The target is a protein from rice (Oryza) that contains a ubiquitin-like protease family domain.

Target sequence: MGASIAYVNPMMVCETTHTVRISENSTVLKNKIDEEKKDYVECLHKRKMAEVANYLAHSMLSHSDKRVIMVPYHFGNHYILFLVYPTDQTVVVLDPADYDKQAYMEFLCLLNLAHGRYRKLGGFGKNPNRDKLYIRGRWPLPSIPYNAIRFDQKTLINLCMDLCQFIRCDICNHLGEFHDPHSELATDPKFKNLRVWEREHAMV

Starting binder, a 76-residue minibinder: GRRERFREYRERLKDPSLSREEKIEILVEMIEEVYGNVSREAAREILEALFDVLGEQVVEVLYPMFYALLKREEKS

The predicted pose of the binder on its target:
Amino acid sequence: MGASIAYVNPMMVCETTHTVRISENSTVLKNKIDEEKKDYVECLHKRKMAEVANYLAHSMLSHSDKRVIMVPYHFGNHYILFLVYPTDQTVVVLDPADYDKQAYMEFLCLLNLAHGRYRKLGGFGKNPNRDKLYIRGRWPLPSIPYNAIRFDQKTLINLCMDLCQFIRCDICNHLGEFHDPHSELATDPKFKNLRVWEREHAMV
Amino acid sequence: GRRERFREYRERLKDPSLSREEKIEILVEMIEEVYGNVSREAAREILEALFDVLGEQVVEVLYPMFYALLKREEKS
Repeated sequence: MGASIAYVNPMMVCETTHTVRISENSTVLKNKIDEEKKDYVECLHKRKMAEVANYLAHSMLSHSDKRVIMVPYHFGNHYILFLVYPTDQTVVVLDPADYDKQAYMEFLCLLNLAHGRYRKLGGFGKNPNRDKLYIRGRWPLPSIPYNAIRFDQKTLINLCMDLCQFIRCDICNHLGEFHDPHSELATDPKFKNLRVWEREHAMV
Repeated sequence: GRRERFREYRERLKDPSLSREEKIEILVEMIEEVYGNVSREAAREILEALFDVLGEQVVEVLYPMFYALLKREEKS
């Protein structure tokens, strides 16, 4: 019997959850001198990164009975699908748009930080001497000829988008048809406000 | 309807005697039905890559996704 799949909620883990995007004209910054603005942004950035890394580490722990965790990662107007294998200490990057790795480098660093915390909290990894995740990048996988002309990139992008939206809307949303009613998203008090928000926006 | 046809695809995919290649061909038919103008070769290569990573769990992810997409299209 194969291992089941776990999912991370894209509303909890995406580009905007770990980066700082504050307008220079925002009320938070308008009365600050340049040095105070820089310090505020750095502090906020570090806090957001720590919160996302901590969330991911605990997701890996709570899904220790699963082989793979699917992480639909939203940035800009599209998704990259990360497949995280905590026990195998591996991340597979399914990027249908073939972005330069630099575009998501910070998130790869966050996955490494999260896995490190997962291990310190008692999470299992096959190779105790390895402290970093194996990153297997690029869609398609290395077993396919590298000649990119063979791929219908538009179909790959559409499939990835649909898969990530399905995870967001139908699996991770507590009103979704495929939502797990016993998951932490469904039961943990820390997600109560998210569930209320989802209910209010479903009643339209 | 299309949803009934997809339930039939799901029943075919449950056959434990099917090879990986046979499952991929069923999934290719499903991809073509959902996305239309799709290169079969590209769809097959995408599915081979997913099977290399997810194994049999590919079906458990893709079938419910396709079914949900078809349900949404029938309402619009």

The site includes a helical stretch of the target where hydrophobic Leu156, Leu159, Leu163 and Phe166 lie among polar Thr155, Asn158 and Asp162. Strands contribute Val68, Leu83 and Tyr85, and loops add Trp139, Asp152 and Phe178. The binder meets this surface mainly with its second, third and fourth helices. Nothing here was measured in the laboratory: structures and binding effects alike are computed predictions. Each step mutates the working design, the best one so far, and is compared with it.

The first step is M65V, in the binder's fourth helix, where Met65 rests against the target's Asp162, Leu163 and Phe166. Predicted affinity decreases, and methionine stays. The variant has no reliable modelled pose, but a short, branched valine plausibly cannot reach the surface that methionine covers.

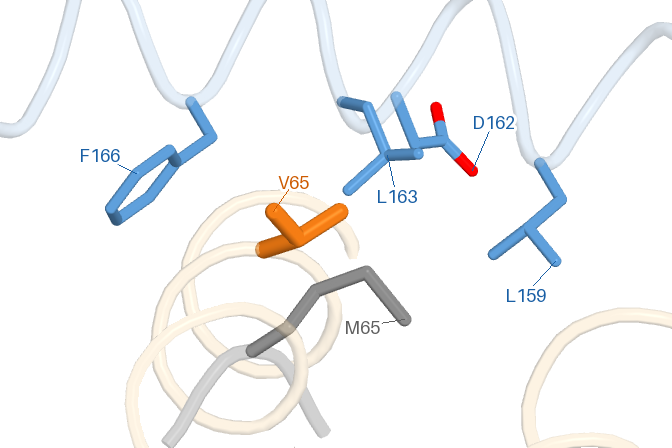
M65V beside target Leu159, Asp162, Leu163 and Phe166, with the old side chain gray, the new one orange and target residues blue. Here and below, any dashes link polar atoms that lie close in one sampled model; a bond that most other predictions lack is treated as absent in the text.

E45S shortens the binder's Glu45, a third-helix residue lying against target Phe151. Predicted affinity increases, and the mutation joins the working design. Serine only grazes target Pro142, and binder Ile46 loses its contact with target Trp139. The benefit may come from removing a charge from a nonpolar neighborhood, since no substantial new contact appears.

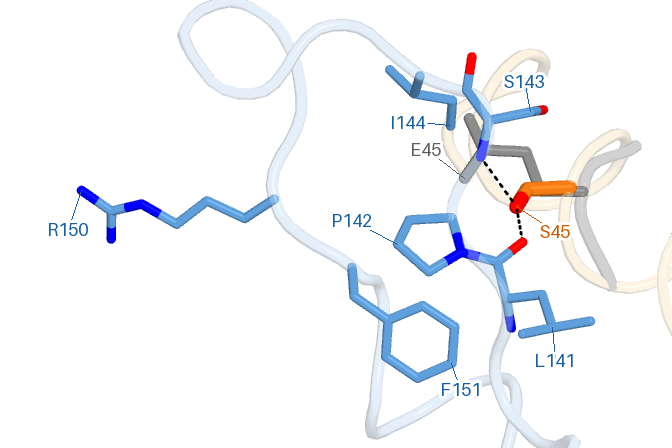
E45S with target Pro142, Ser143, Ile144 and Phe151.

Also in the third helix, L54D replaces a leucine that touches target Met70 and Leu83 and makes a backbone hydrogen bond to target Arg67. The result is a decrease in predicted affinity, so leucine is retained. The complex can no longer be modelled with confidence. Aspartate is costly to strip of water, and these hydrophobic neighbors probably offer little in return.

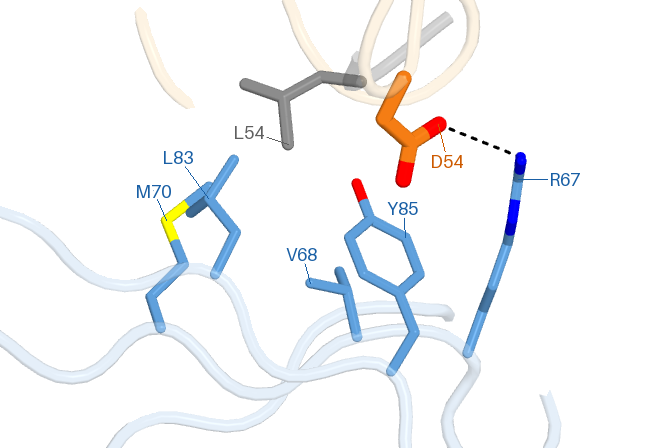
L54D among target Arg67, Val68, Met70, Leu83 and Tyr85.

The next step pairs E32I, in the binder's second helix, with N37D, in the following loop. Neither original residue has a steady contact with the target. Predicted affinity increases, and both mutations are carried forward. Ile32 remains without a partner, while Asp37 brushes target Asp152 and Thr155. Elsewhere, binder Val38, Glu41 and Ala49 gain contacts with target Asp152, Arg150 and Trp139, respectively, and binder Phe66 leaves target Leu159. The binder may be settling differently, but neither mutation can be credited alone.

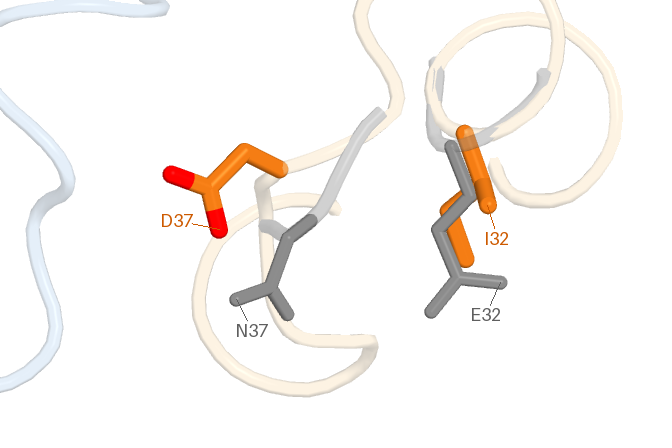
E32I and N37D, with no target residue near enough to be drawn.

L69H puts histidine in the fourth helix, where binder Leu69 leans on target Asp162. Predicted affinity decreases sharply, and the mutation is dropped. Histidine does form a hydrogen bond to Asp162, but among other shifts, binder Leu50 parts from target Leu159 and binder Asp52 loses its salt bridge to target Arg136. A new hydrogen bond replaces bonds to water, so it may gain too little to offset the rearrangement.

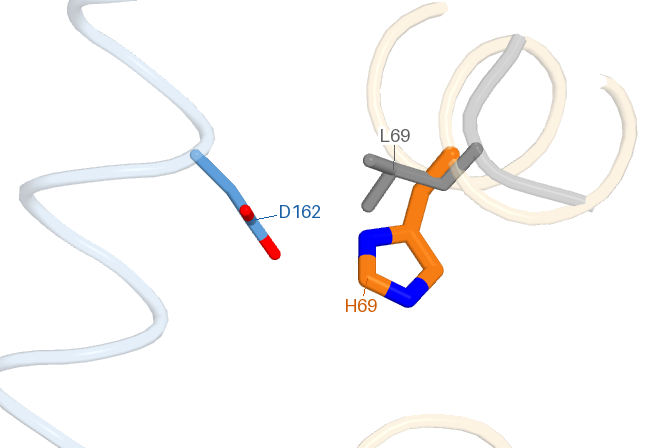
L69H next to target Asp162.

In the third helix, A42E enlarges an alanine that lightly touches target Arg150 and Asp152. This decreases predicted affinity, so alanine stays. The glutamate hydrogen-bonds to the backbone of Asp152, but also brings its negative charge close to that residue's own. Repulsion is a likely cause, along with contacts lost by binder Val38, Glu41 and Leu50.

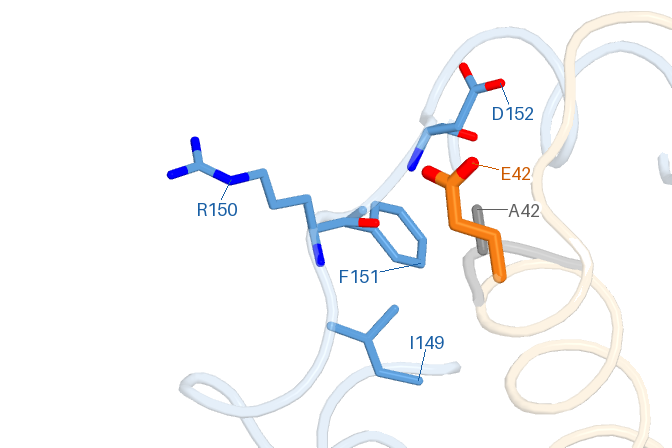
A42E with target Ile149, Arg150, Phe151 and Asp152.

V38L adds a carbon to the binder's loop residue Val38, which sits against target Asp152 and Thr155. A large decrease in predicted affinity follows, and valine is kept. Leucine reaches the same partners, yet binder Tyr35 loses target Asn158 and binder Ile46 loses target Thr155. Although some contacts form elsewhere, the longer side chain seems to unsettle its neighbors' fit.

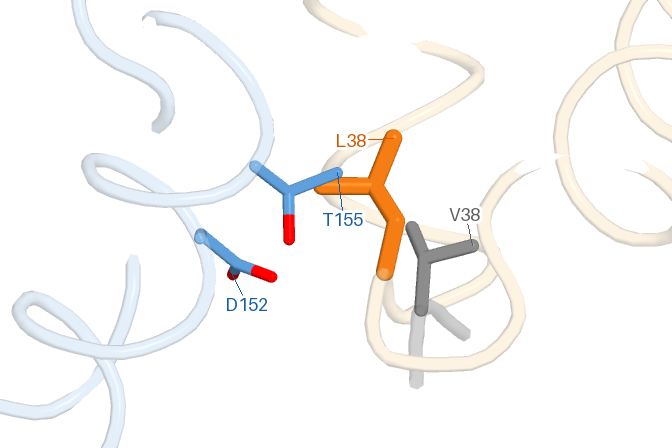
V38L against target Asp152 and Thr155.

E73K reverses the charge of binder Glu73, which lies late in the fourth helix with no steady target contact. Predicted affinity increases greatly, and the working design takes the lysine. Lys73 has no steady partner either. Binder Leu54 gains target Val68 and binder Phe66 regains target Leu159, while contacts with target Arg150 and Arg136 disappear. These shifts do not clearly explain so large a gain. Longer-range attraction to acidic target residues such as Asp170 and Glu177 is one possibility.

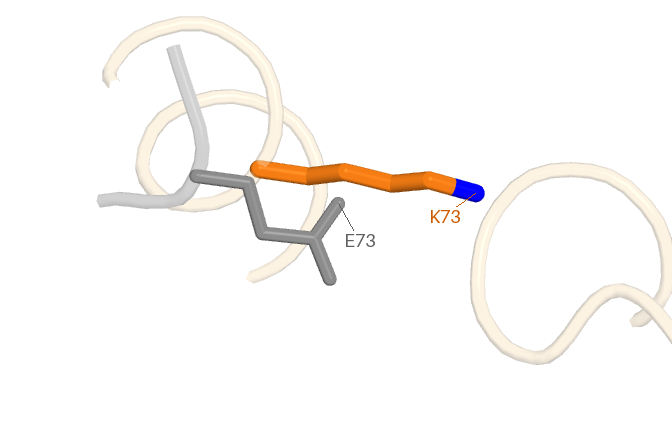
E73K, with no target residue within drawing range.

Y35L alters the second helix, where binder Tyr35 lies across target Thr155, Asn158 and Leu159 and hydrogen-bonds to target Asp162. Predicted affinity decreases steeply, so tyrosine remains. No dependable pose emerges. Leucine is hydrophobic, but presumably cannot stand in for a long aromatic side chain with a polar tip.

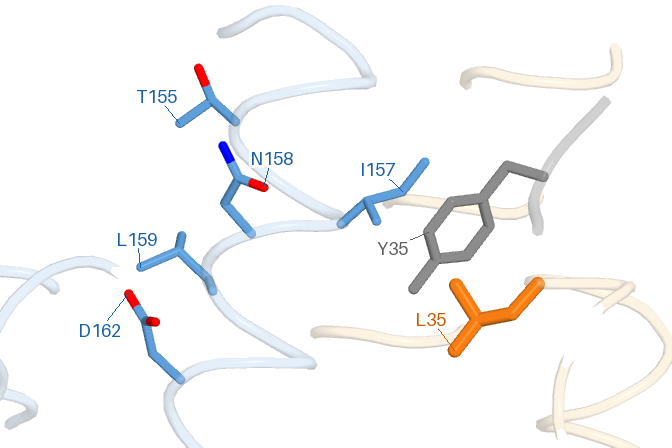
Y35L with target Thr155, Asn158, Leu159 and Asp162.

With A68Y, a large ring replaces a fourth-helix alanine tucked against target Phe166 and Phe178. Predicted affinity decreases, and the working design is unchanged. Tyrosine keeps both partners and reaches target Asp170, but binder Arg72 loses its salt bridge to that aspartate, and binder Leu54 loses target Val68. The ring may displace better interactions than it adds.

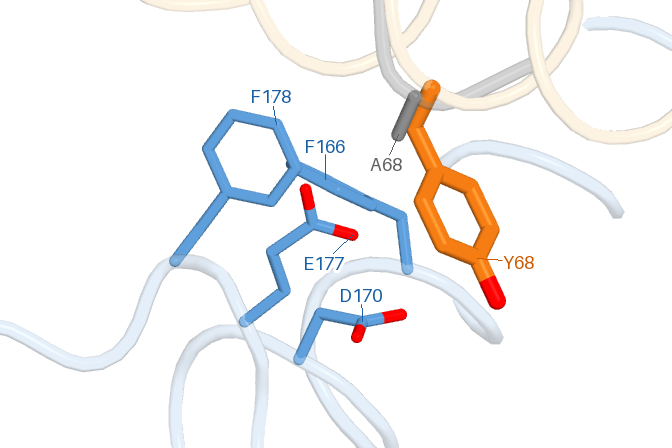
A68Y among target Phe166, Asp170, Glu177 and Phe178.

L62R introduces a charge at binder Leu62, a fourth-helix residue that only skims target Leu159. The decrease in predicted affinity is large, and leucine stays. The binder cannot be placed confidently. So light a contact hardly explains the loss, but a long, charged arginine might disturb the binder's own packing or the hydrophobic interface nearby.

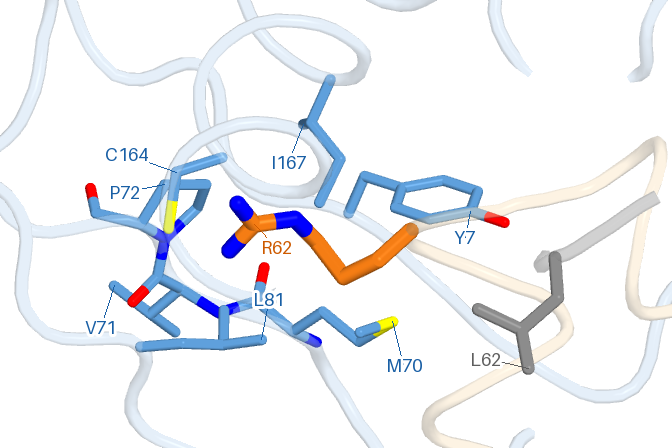
L62R laid onto the earlier design's pose, with target residues including Tyr7, Met70, Leu81 and Ile167.

Y35G removes the binder side chain that covers target Thr155, Asn158 and Leu159 and bonds to Asp162. Predicted affinity decreases greatly, and the mutation is discarded. The pose is uncertain, as might be expected when both the packing surface and the hydroxyl are gone. Glycine may also loosen the helix.

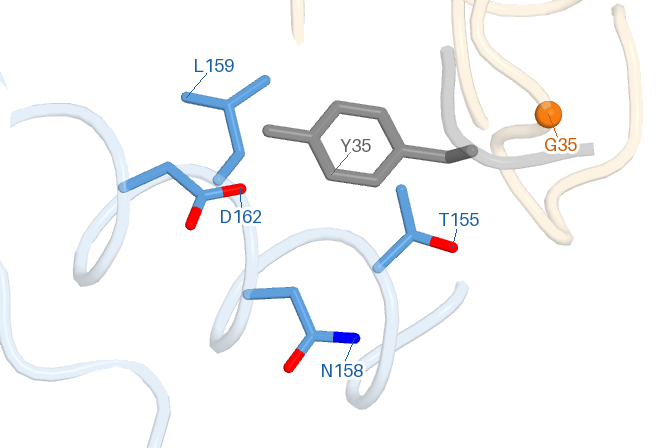
Y35G laid onto the earlier design's pose, beside target Thr155, Asn158, Leu159 and Asp162.

M65Y places an aromatic ring at binder Met65, which now nestles among target Leu159, Asp162, Leu163 and Phe166. Predicted affinity decreases sharply, so methionine is again retained. There is no trustworthy pose to inspect. Taken with M65V, the result suggests that this spot suits a long, flexible, unbranched side chain.

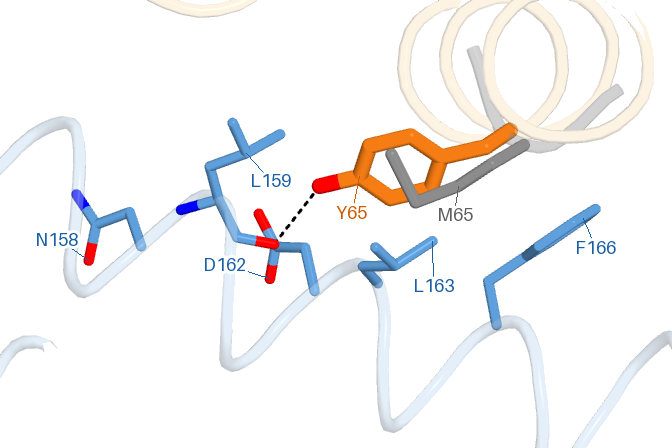
M65Y with target Asn158, Leu159, Asp162, Leu163 and Phe166.

Y35F deletes just the hydroxyl of binder Tyr35, the residue bonded to target Asp162 and resting on Thr155, Asn158 and Leu159. The outcome is a large decrease in predicted affinity, and tyrosine stays. Even with the ring preserved, the binder finds no convincing placement. This is the clearest sign that the hydroxyl matters, probably through its hydrogen bond.

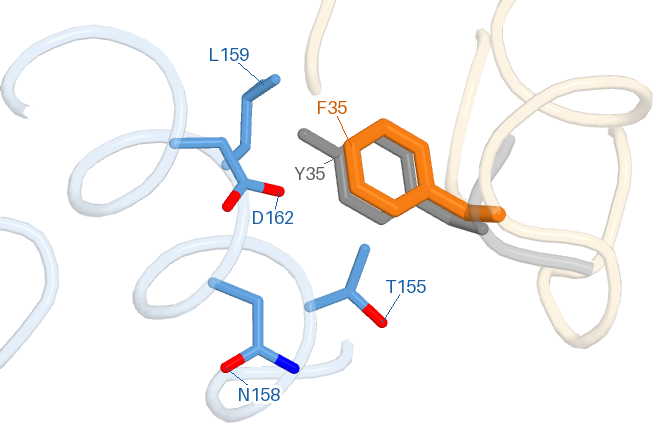
Y35F near target Thr155, Asn158, Leu159 and Asp162.

I46V and Y67H come together. Binder Ile46, in the third helix, contacts target Thr155 and Leu156, while binder Tyr67, in the fourth, contacts target Phe178. Predicted affinity decreases steeply, and neither mutation is kept. Val46 holds only Leu156, His67 has no steady partner, and binder Tyr35 also loses Thr155. Reduced packing is a likely cause, though the two effects cannot be separated.

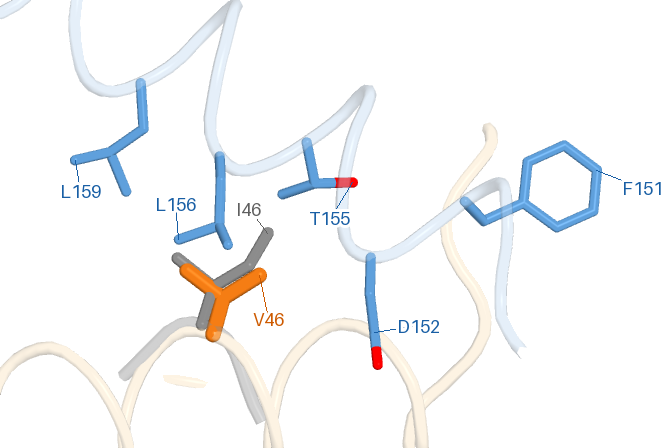
I46V with target Phe151, Asp152, Thr155, Leu156 and Leu159.

Y35V and V38Y exchange two binder residues: Tyr35, with its packing and its hydrogen bond to target Asp162, and Val38, which now touches target Thr155. The swap greatly decreases predicted affinity and is set aside. Val35 scarcely reaches Asp162. Tyr38 takes over the contacts with target Thr155, Asn158 and Leu159 and even the bond to Asp162. Similar contacts may be worth less when made from a loop, though the contacts alone do not explain the loss.

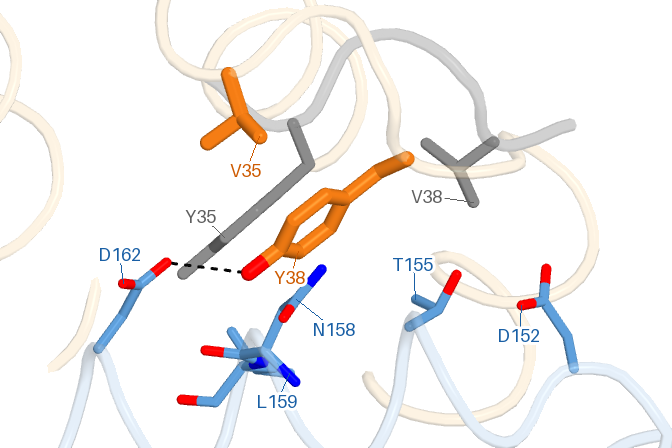
Y35V and V38Y with target Asp152, Thr155, Asn158, Leu159 and Asp162.

E60I replaces binder Glu60, a fourth-helix residue in glancing contact with target Ser4. Predicted affinity decreases, so glutamate remains. Isoleucine finds no steady partner, and binder Leu54 loses both its backbone hydrogen bond to target Arg67 and its contact with target Val68. The cost may therefore be indirect.

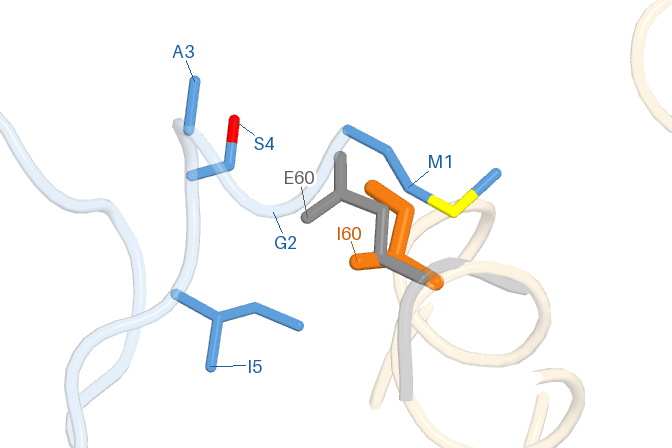
E60I near the target's Met1 through Ile5.

The best design overall carries E32I, N37D, E45S and E73K. Its predicted affinity is far higher than that of the starting binder, and its interface is modelled with confidence.

Final sequence: GRRERFREYRERLKDPSLSREEKIEILVEMIIEVYGDVSREAARSILEALFDVLGEQVVEVLYPMFYALLKRKEKS

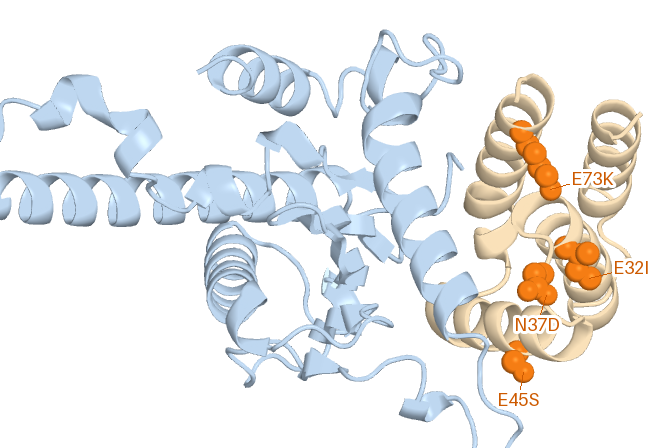
The final complex, with the target pale blue, the binder pale orange and side chains that differ from the start as orange spheres.

The predictions favor a binder that fits closely along the target's helical stretch from Thr155 to Phe166. They call for tyrosine at binder position 35, with its hydroxyl reaching target Asp162, and flexible methionine at 65. Around these, they prefer compact valine at 38, alanine at 42 and 68, and leucine at 62 and 69. Binder Leu54 supplies hydrophobic contact with the target's strands, while binder Ile46 and Tyr67 are supported only as a pair.

The predicted gains come from positions at or beyond the edge of the interface: small, neutral serine at 45, lysine at 73, and isoleucine at 32 together with aspartate at 37. The predictions disfavor putting charged or polar residues in place of the leucines at 54, 62 and 69, pressing a glutamate against target Asp152, adding bulk at 38 or 68, and moving or trimming the tyrosine at 35.